The target is the CRM domain-containing protein from Bacillales.

Target sequence (residues named without a prefix): MLTGPQKRFLRKEAHGLQPIFQVGKGGVNPNMVSQISDALLARELLKVSVLQNCEVPKEEVAEMLSERTGSELVQLIGRTIILYKESHKNKQIELP

Starting antibody Fv (heavy chain H:, light chain L:, each numbered sequentially): VH: QVQLQESGPGLVKPSQTLSLTCSFSGFSSPSDRLAFGWIRQPSGKGLEWLAYISSSGNTFYNPSLKSRLTISKDTSKNQVSLKITSVTAADTAVYFCARLLKLQMDYWGQGTLVTVSS VL: DIQMTQSTSSLSASVGDRVTITCRASQRIDKYLAWYQQKPGKAVKLLIYYASKLQSGVPSRFSGSGSGTDYTLTISSLQQEDFATYFCQQFLRLPFTFGQGTKLEIK

Predicted structure:
């Protein structure tokens, strides 16, 4: 559960990040969910891009990723999804 | 004990707006982290998914009814609502609300019958 | 939309029987499939999620299997309380569509 100030903080923290996952034509699959979950455990905050050939609407992709990885949807801007999940093992981000 | 209870008007005239409310209680998660959906079942027919409101408040609708549907959640009242505008006889059904966890409907209400008739 | 087909609409069986109910998706759904039980006058119950995982409180005689487009629900030894209608549902893509149901009746 992210407050407005926490989302604004995370957007600022994400500014310089590059997407490390791309969602293609077939949309989200179990392997991608597993890989994103592992990346969230390591990094807490990451970007995912939705490729132009993706047959699934970007808003649906964002929701499916957030729900299936148990992460918070910080922002969907253009075709870029920003996800956050606190990692107790690798805590790096202190939310306001 | 988890509970979901639908309530609705029972009878609605054609062209009017159907308003449904689902009261929920007993979930271990805070109300603002709960996701809900609405499903309907016309008499003698299968289940039709209508709408979903995510834990973060994002809304998604069945495209076949998209412009007629509004789903909302009031966390202070522990309620989820569905409105369907411009109803016809085709909207006659039993309406269910359900909690979604990882997009799976793990708790359902018992349903409420709505009849659209002159 | 992804269409879900349960080819058998009604099935008769006796207590103690092994029962299999099938569900086919119009495209691959990557195990994003659930099974539900519906009885008259009662709330619908989730039995199986993610194709094969048993929901808490559901008896172990229920099991699910399948991949790609073809999925099954199995009841290993049918009990009196298991006579109901069973639905599959996919959650790969919106709208989250259901099969038409399979009614399991006492023989």
């Amino acid at each position: 559960m992210l407050t407005g100030p926490q989302k604004r903080f995370l957007r600022k923290e994400a500014h310089g990040l590059q997407p490390i996952f791309q969602v293609g034509k077939g949309g989200v699959n179990p392997n991608m969910v597993s890989q994103i979950s592992d990346a969230l455990l390591a990094r807490e905050l990451l970007k995912v891009s939705v490729l132009q050939n993706c047959e699934v609407p970007k808003e649906e992709v964002a929701e499916m990723l957030s729900e299936r990885t148990g992460s918070e949807l910080v922002q969907l801007i253009g075709r870029t999804i920003i996800l956050y999940k606190e990692s107790h093992k690798n805590k790096q981000i202190e939310l306001p | 004990q988890v509970q979901l209870q639908e309530s609705g008007p029972g009878l609605v005239k054609p062209s009017q707006t159907l308003s449904l409310t689902c009261s929920f209680s007993g979930f271990s998660s805070p109300s603002d982290r709960l996701a809900f959906g609405w499903i309907r079942q016309p008499s003698g027919k299968g289940l039709e998914w209508l709408a979903y409101i995510s834990s973060s408040g994002n809304t998604f609708y069945n495209p076949s009814l998209k412009s007629r549907l509004t789903i909302s959640k009031d966390t202070s009242k522990n309620q989820v609502s569905l409105k369907i505008t411009s109803v016809t006889a085709a909207d006659t059904a039993v309406y269910f609300c359900a909690r979604l966890l990882k997009l799976q409907m793990d708790y359902w209400g018992q349903g409420t019958l709505v009849t659209v008739s002159s | 939309d992804i269409q879900m087909t349960q080819s058998t609409s009604s099935l008769s069986a006796s207590v103690g029987d092994r029962v299999t109910i099938t569900c086919r998706a119009s495209q691959r759904i990557d195990k994003y499939l659930a099974w539900y039980q519906q009885k008259p006058g009662k709330a619908v119950k989730l039995l199986i999620y993610y194709a094969s995982k048993l929901q808490s409180g559901v008896p172990s005689r229920f099991s699910g299997s399948g991949s790609g487009t073809d999925y099954t629900l199995t009841i290993s030894s049918l009990q009196q309380e298991d006579f109901a209608t069973y639905f599959c549902q996919q959650f790969l893509r919106l709208p989250f569509t259901f099969g038409q149901g399979t009614k399991l009746e006492i023989k």

All structures and binding outcomes here are computed predictions, with no measured affinities behind them.

## Round 1: L:D30Y

The swap L:D30Y ranked far worse than the starting design. In CDR-L1, the aspartate had rested against target P30; with tyrosine, the antibody could not be placed reliably. A bulky ring may fit poorly there, or the aspartate itself may matter.

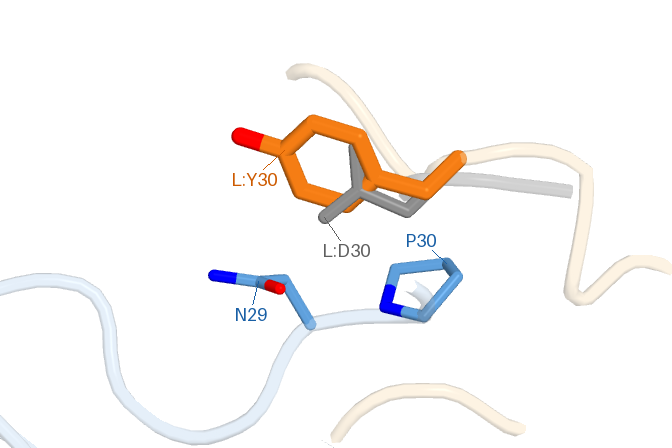
L:D30Y overlaid on the incumbent's pose near N29 and P30, with the old side chain gray, the new one orange and target residues blue. Each close-up shows one of several predicted models, with close polar atoms joined by dashes; the text goes by what most predictions agree on, which may be fewer bonds.

## Round 2: L:L92E

Predicted affinity fell sharply with L:L92E. This CDR-L3 leucine had hydrogen-bonded to target R68 through its backbone, and the variant had no dependable binding mode. Glutamate might seem a natural partner for arginine, but the site is largely acidic and may repel it.

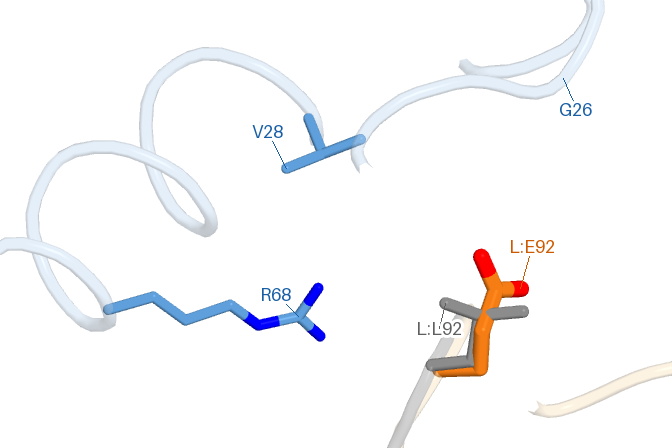
L:L92E overlaid on the incumbent's pose, with target G26, V28 and R68.

## Round 3: H:S54Y

H:S54Y made a much poorer predicted binder. The small CDR-H2 serine had only grazed E63 and E67 on a target helix. Tyrosine left the complex uncertain, perhaps because its ring needed more room than the helix allowed.

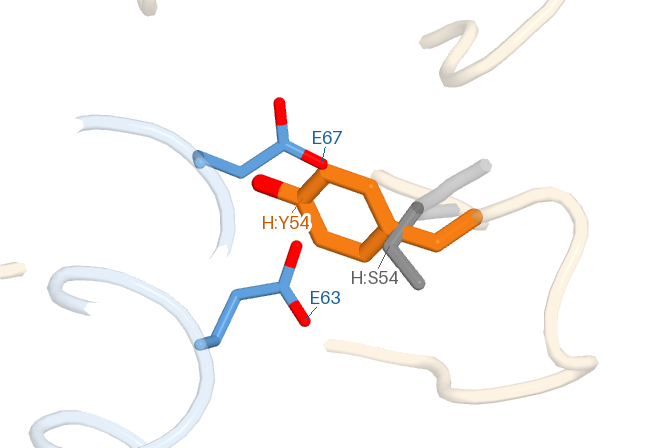
H:S54Y superimposed on the incumbent's pose beside target E63 and E67.

## Round 4: L:Y50L

L:Y50L left the ranking essentially unchanged, so the starting design remained the incumbent. Neither side chain at this CDR-L2 position touched the target consistently, which probably explains the indifference.

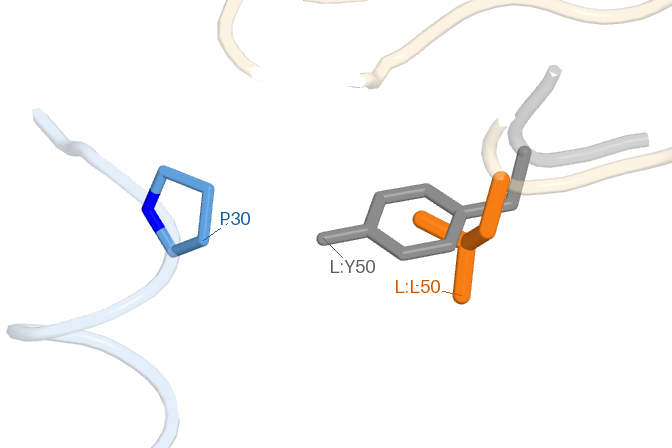
L:Y50L shown with target P30.

## Round 5: H:S56Q

H:S56Q was predicted to strengthen binding and became the incumbent. The CDR-H2 serine had lacked a steady partner, whereas glutamine lay against L73 in a target strand and hydrogen-bonded to its backbone. The longer side chain plausibly carried its amide across a gap that serine could not span. Elsewhere, L:L94 replaced L:F96 against target M64.

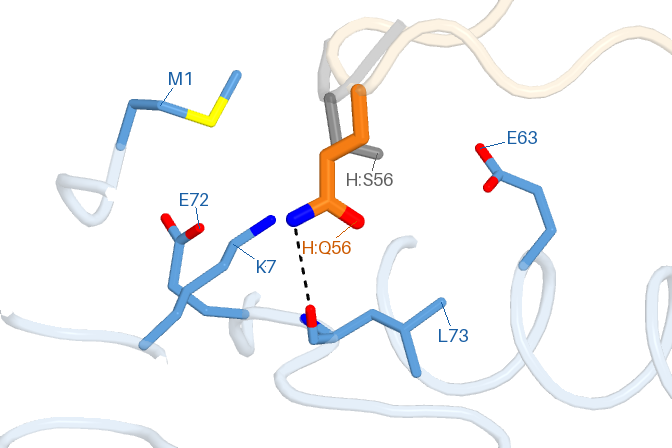
H:S56Q with target M1, K7, E63, E72 and L73.

## Round 6: H:F60H

H:F60H ranked lower than the new incumbent. The CDR-H2 phenylalanine had lain across target E59 and E63, but histidine kept only E63. H:Y52 also stopped leaning on E63, although H:S54 gained a hydrogen bond to it. The smaller ring apparently covered too little of the helix.

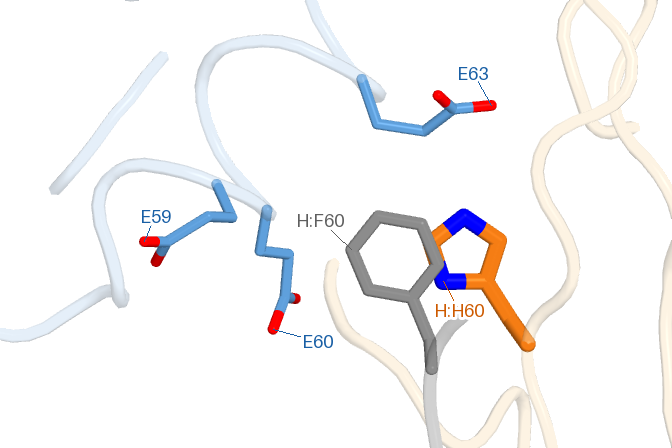
H:F60H beside target E59, E60 and E63.

## Round 7: H:F60Y

With H:F60Y, predicted affinity fell. Tyrosine likewise kept E63 and lost E59, even as H:S54 and H:N58 gained hydrogen bonds to E63 and L:F96 returned to M64. Since tyrosine is no smaller than phenylalanine, coverage of the helix seemed to matter more than size alone or added hydrogen bonds.

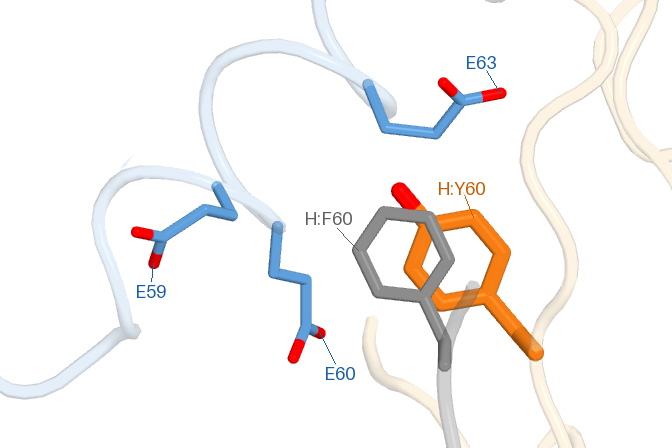
H:F60Y beside target E59, E60 and E63.

## Round 8: L:D30F and L:F96I

Together, L:D30F and L:F96I ranked far worse. In the incumbent, L:D30 touched target P30, while L:F96 in CDR-L3 had no lasting contact. The variant gave no trustworthy pose. This echoed the earlier aromatic swap at L:D30, but either change could have been responsible.

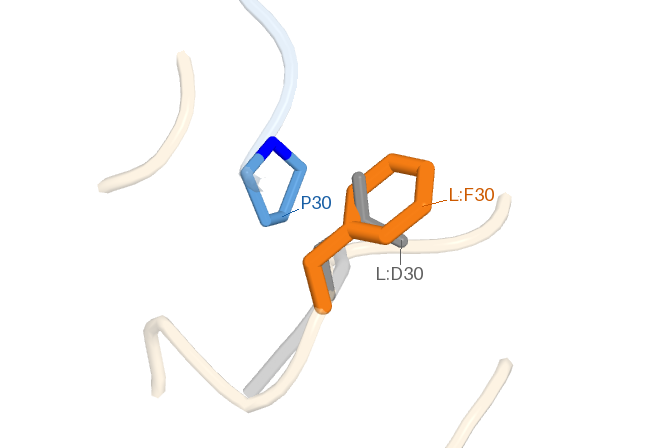
L:D30F overlaid on the incumbent's pose near target P30.

## Round 9: L:R93K

L:R93K was predicted to weaken binding greatly. The CDR-L3 arginine had nestled against V56 in a target loop, and with lysine the antibody's placement became uncertain. Both residues are positive, so arginine's reach or flat guanidinium group probably supplied something that charge alone could not.

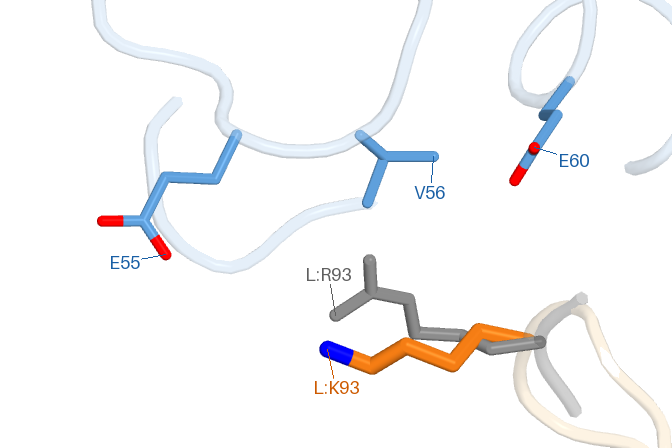
L:R93K with target E55, V56 and E60.

## Round 10: L:D30N

L:D30N ranked far lower. Asparagine is close in shape to the aspartate that had touched P30, yet no reliable complex emerged. Bulk therefore could not explain every loss here. All the replacements removed a carboxylate, suggesting that this group mattered, though contact with a proline does not explain why.

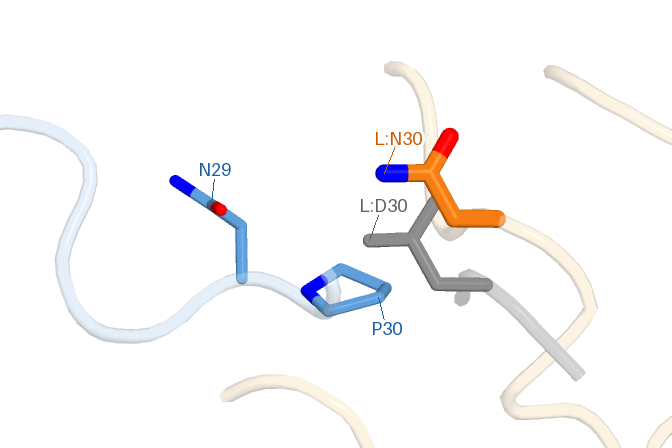
L:D30N near target N29 and P30.

## Round 11: H:F60W

Predicted affinity rose with H:F60W, which joined H:S56Q in the incumbent. Tryptophan retained phenylalanine's contacts with E59 and E63, extended to E60 and hydrogen-bonded to E63, as H:N58 now did too. Its broad indole can cover the carbon stems of glutamates while offering an NH to a carboxylate. That combination may explain its advantage over histidine and tyrosine, which both lost E59.

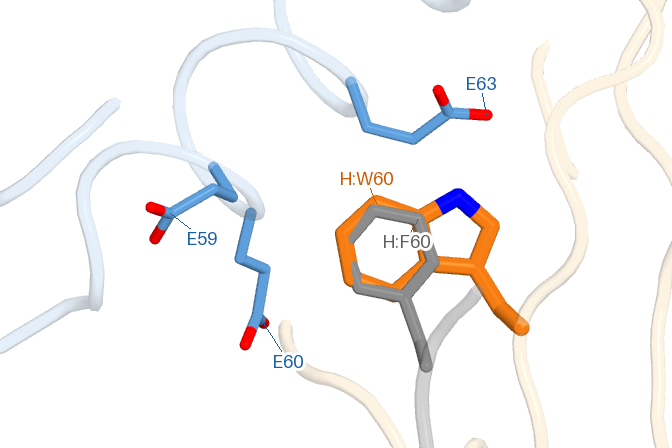
H:F60W beside target E59, E60 and E63.

## Round 12: H:L103Y and L:Y32L

Pairing H:L103Y with L:Y32L produced a far poorer predicted binder. H:L103 in CDR-H3 had sat against target M64, E67 and R68, and L:Y32 in CDR-L1 against P30 and R68. The variant found no convincing placement. Crowding at the first position or lost ring contact at the second could account for this, but neither was tested alone.

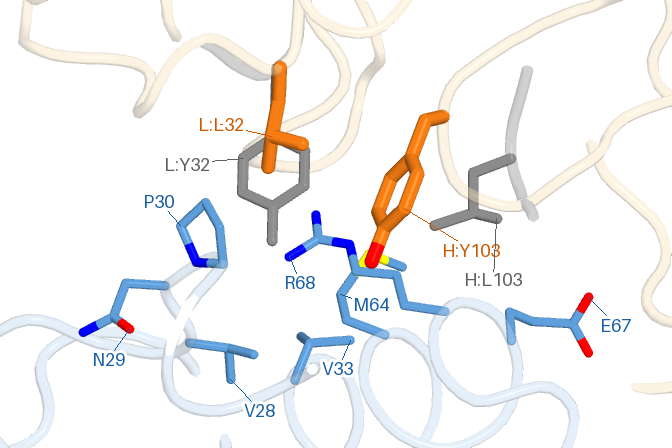
H:L103Y and L:Y32L overlaid on the incumbent's pose, with target residues including P30, M64, E67 and R68.

## Round 13: H:S54R and L:L94N

The combination of H:S54R and L:L94N ranked much worse. H:S54 had touched E67, while L:L94 in CDR-L3 had contacted E60 and M64, its backbone hydrogen-bonding to E60. Despite adding positive charge beside an acidic helix, the pair left the binding mode unresolved.

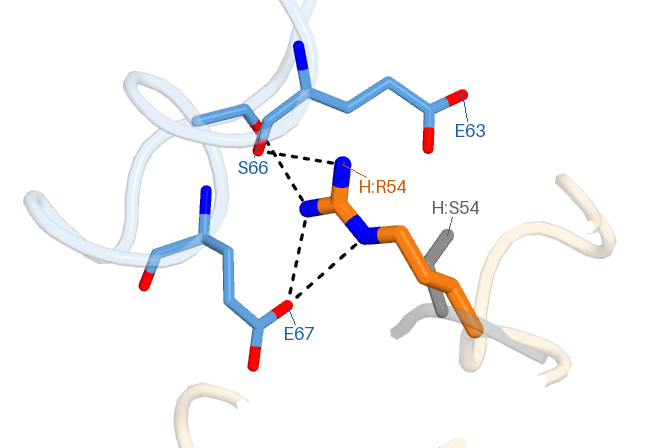
H:S54R with target E63, S66 and E67.

## Round 14: L:L94N

On its own, L:L94N also made predicted affinity fall steeply. Again the pose was unreliable. Asparagine could in principle keep the backbone bond to E60, but its polar amide is probably a poor substitute for leucine against hydrophobic M64. This swap sufficed for a large loss, leaving the effect of H:S54R unknown.

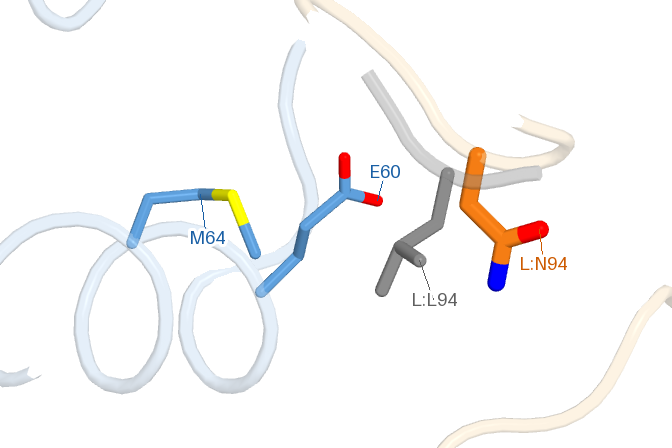
L:L94N superimposed on the incumbent's pose beside target E60 and M64.

## Round 15: H:Q56H and H:W60H

H:Q56H with H:W60H ranked far below the incumbent. H:H56 still touched E72 and hydrogen-bonded to S66, but gave up glutamine's hold on L73. H:H60 merely rested on E63, losing the hydrogen bond along with E59 and E60. H:S54 gained a bond to E63, while H:R33 lost its packing against M1 and H:Y52 against E63. Reduced reach at both positions may have contributed.

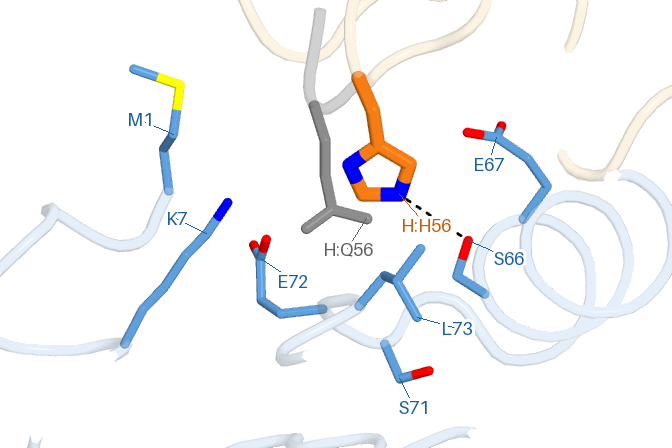
H:Q56H with target residues including S66, S71, E72 and L73.

## Round 16: H:S55A

H:S55A was predicted to weaken binding severely. This CDR-H2 serine had hydrogen-bonded to target E67 through both backbone and side chain, and the alanine variant could not be positioned with confidence. Alanine lacks only the hydroxyl, suggesting that this group was an important anchor.

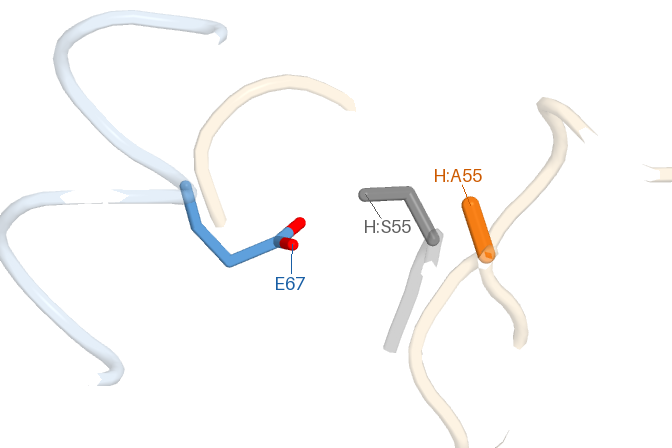
H:S55A overlaid on the incumbent's pose next to target E67.

## Round 17: L:K31S and L:L92S

L:K31S and L:L92S together gave a better predicted binder, and both were carried forward. Neither lysine nor serine at the CDR-L1 position had a steady contact, and L:S92 kept leucine's backbone bond to R68. Elsewhere, H:Q56 gained a hydrogen bond to the S71 backbone, while H:R33 lost contact with M1 and H:N58 its bond to E63. These shifts do not clearly explain the gain, and neither swap can be credited alone.

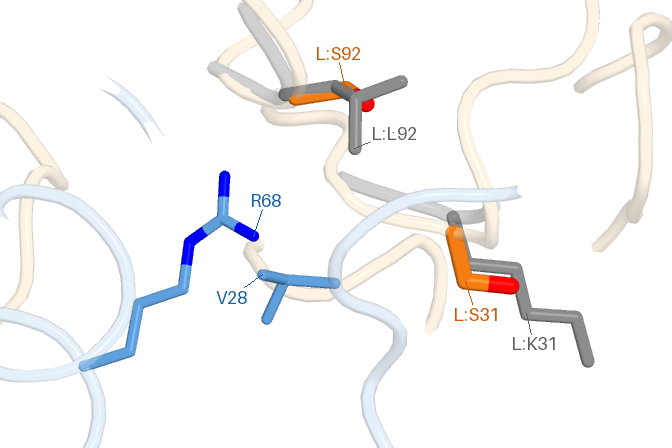
L:K31S and L:L92S with target V28 and R68.

## Round 18: L:S52N

L:S52N ranked about level with the incumbent and was not kept. Neither residue at this CDR-L2 position engaged the target steadily.

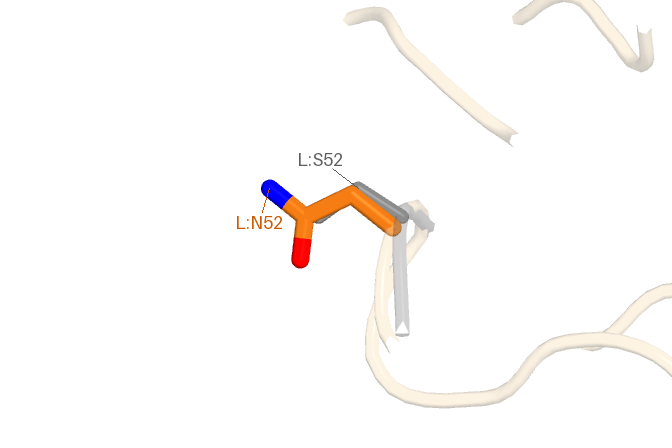
L:S52N, with no target residue near enough to draw.

## The final design and what the target wants

The best design carried H:S56Q, H:F60W, L:K31S and L:L92S. It ranked far higher than the start, with a confidently modelled interface.

Final sequence: VH: QVQLQESGPGLVKPSQTLSLTCSFSGFSSPSDRLAFGWIRQPSGKGLEWLAYISSQGNTWYNPSLKSRLTISKDTSKNQVSLKITSVTAADTAVYFCARLLKLQMDYWGQGTLVTVSS VL: DIQMTQSTSSLSASVGDRVTITCRASQRIDSYLAWYQQKPGKAVKLLIYYASKLQSGVPSRFSGSGSGTDYTLTISSLQQEDFATYFCQQFSRLPFTFGQGTKLEIK

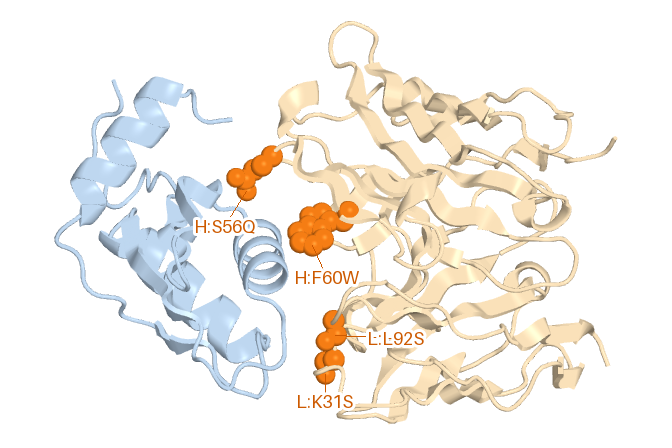
The final complex, with the target pale blue, the binder pale orange and side chains that differ from the start as orange spheres.

The predictions favor a binder that covers the target's acidic helix from E59 to R68 with nonpolar surface and hydrogen-bond donors. In CDR-H2, that means the broad indole of H:W60 over E59, E60 and E63, the hydroxyls of H:Y52 at E63 and H:S55 at E67, and probably a small residue at H:54. The neighboring strand suits the long amide of H:Q56 at the L73 backbone, with H:R33 forming a salt bridge to E72.

Around M64, the models favor the leucines H:L103 and L:L94. Target R68 is held by L:Y32, H:K102 and the backbones of L:F91 and L:S92, the last favored in combination with L:S31. Arginine is preferred at L:93, where it touches V56 and forms a salt bridge with E60, and aspartate at L:30, for reasons the contacts leave open.

The predictions argue against glutamate at L:92, asparagine at L:94, tyrosine at H:54, and histidine or tyrosine at H:60. They also caution against assuming that similar residues are interchangeable: L:D30N, L:R93K and H:S55A each sharply lowered predicted affinity.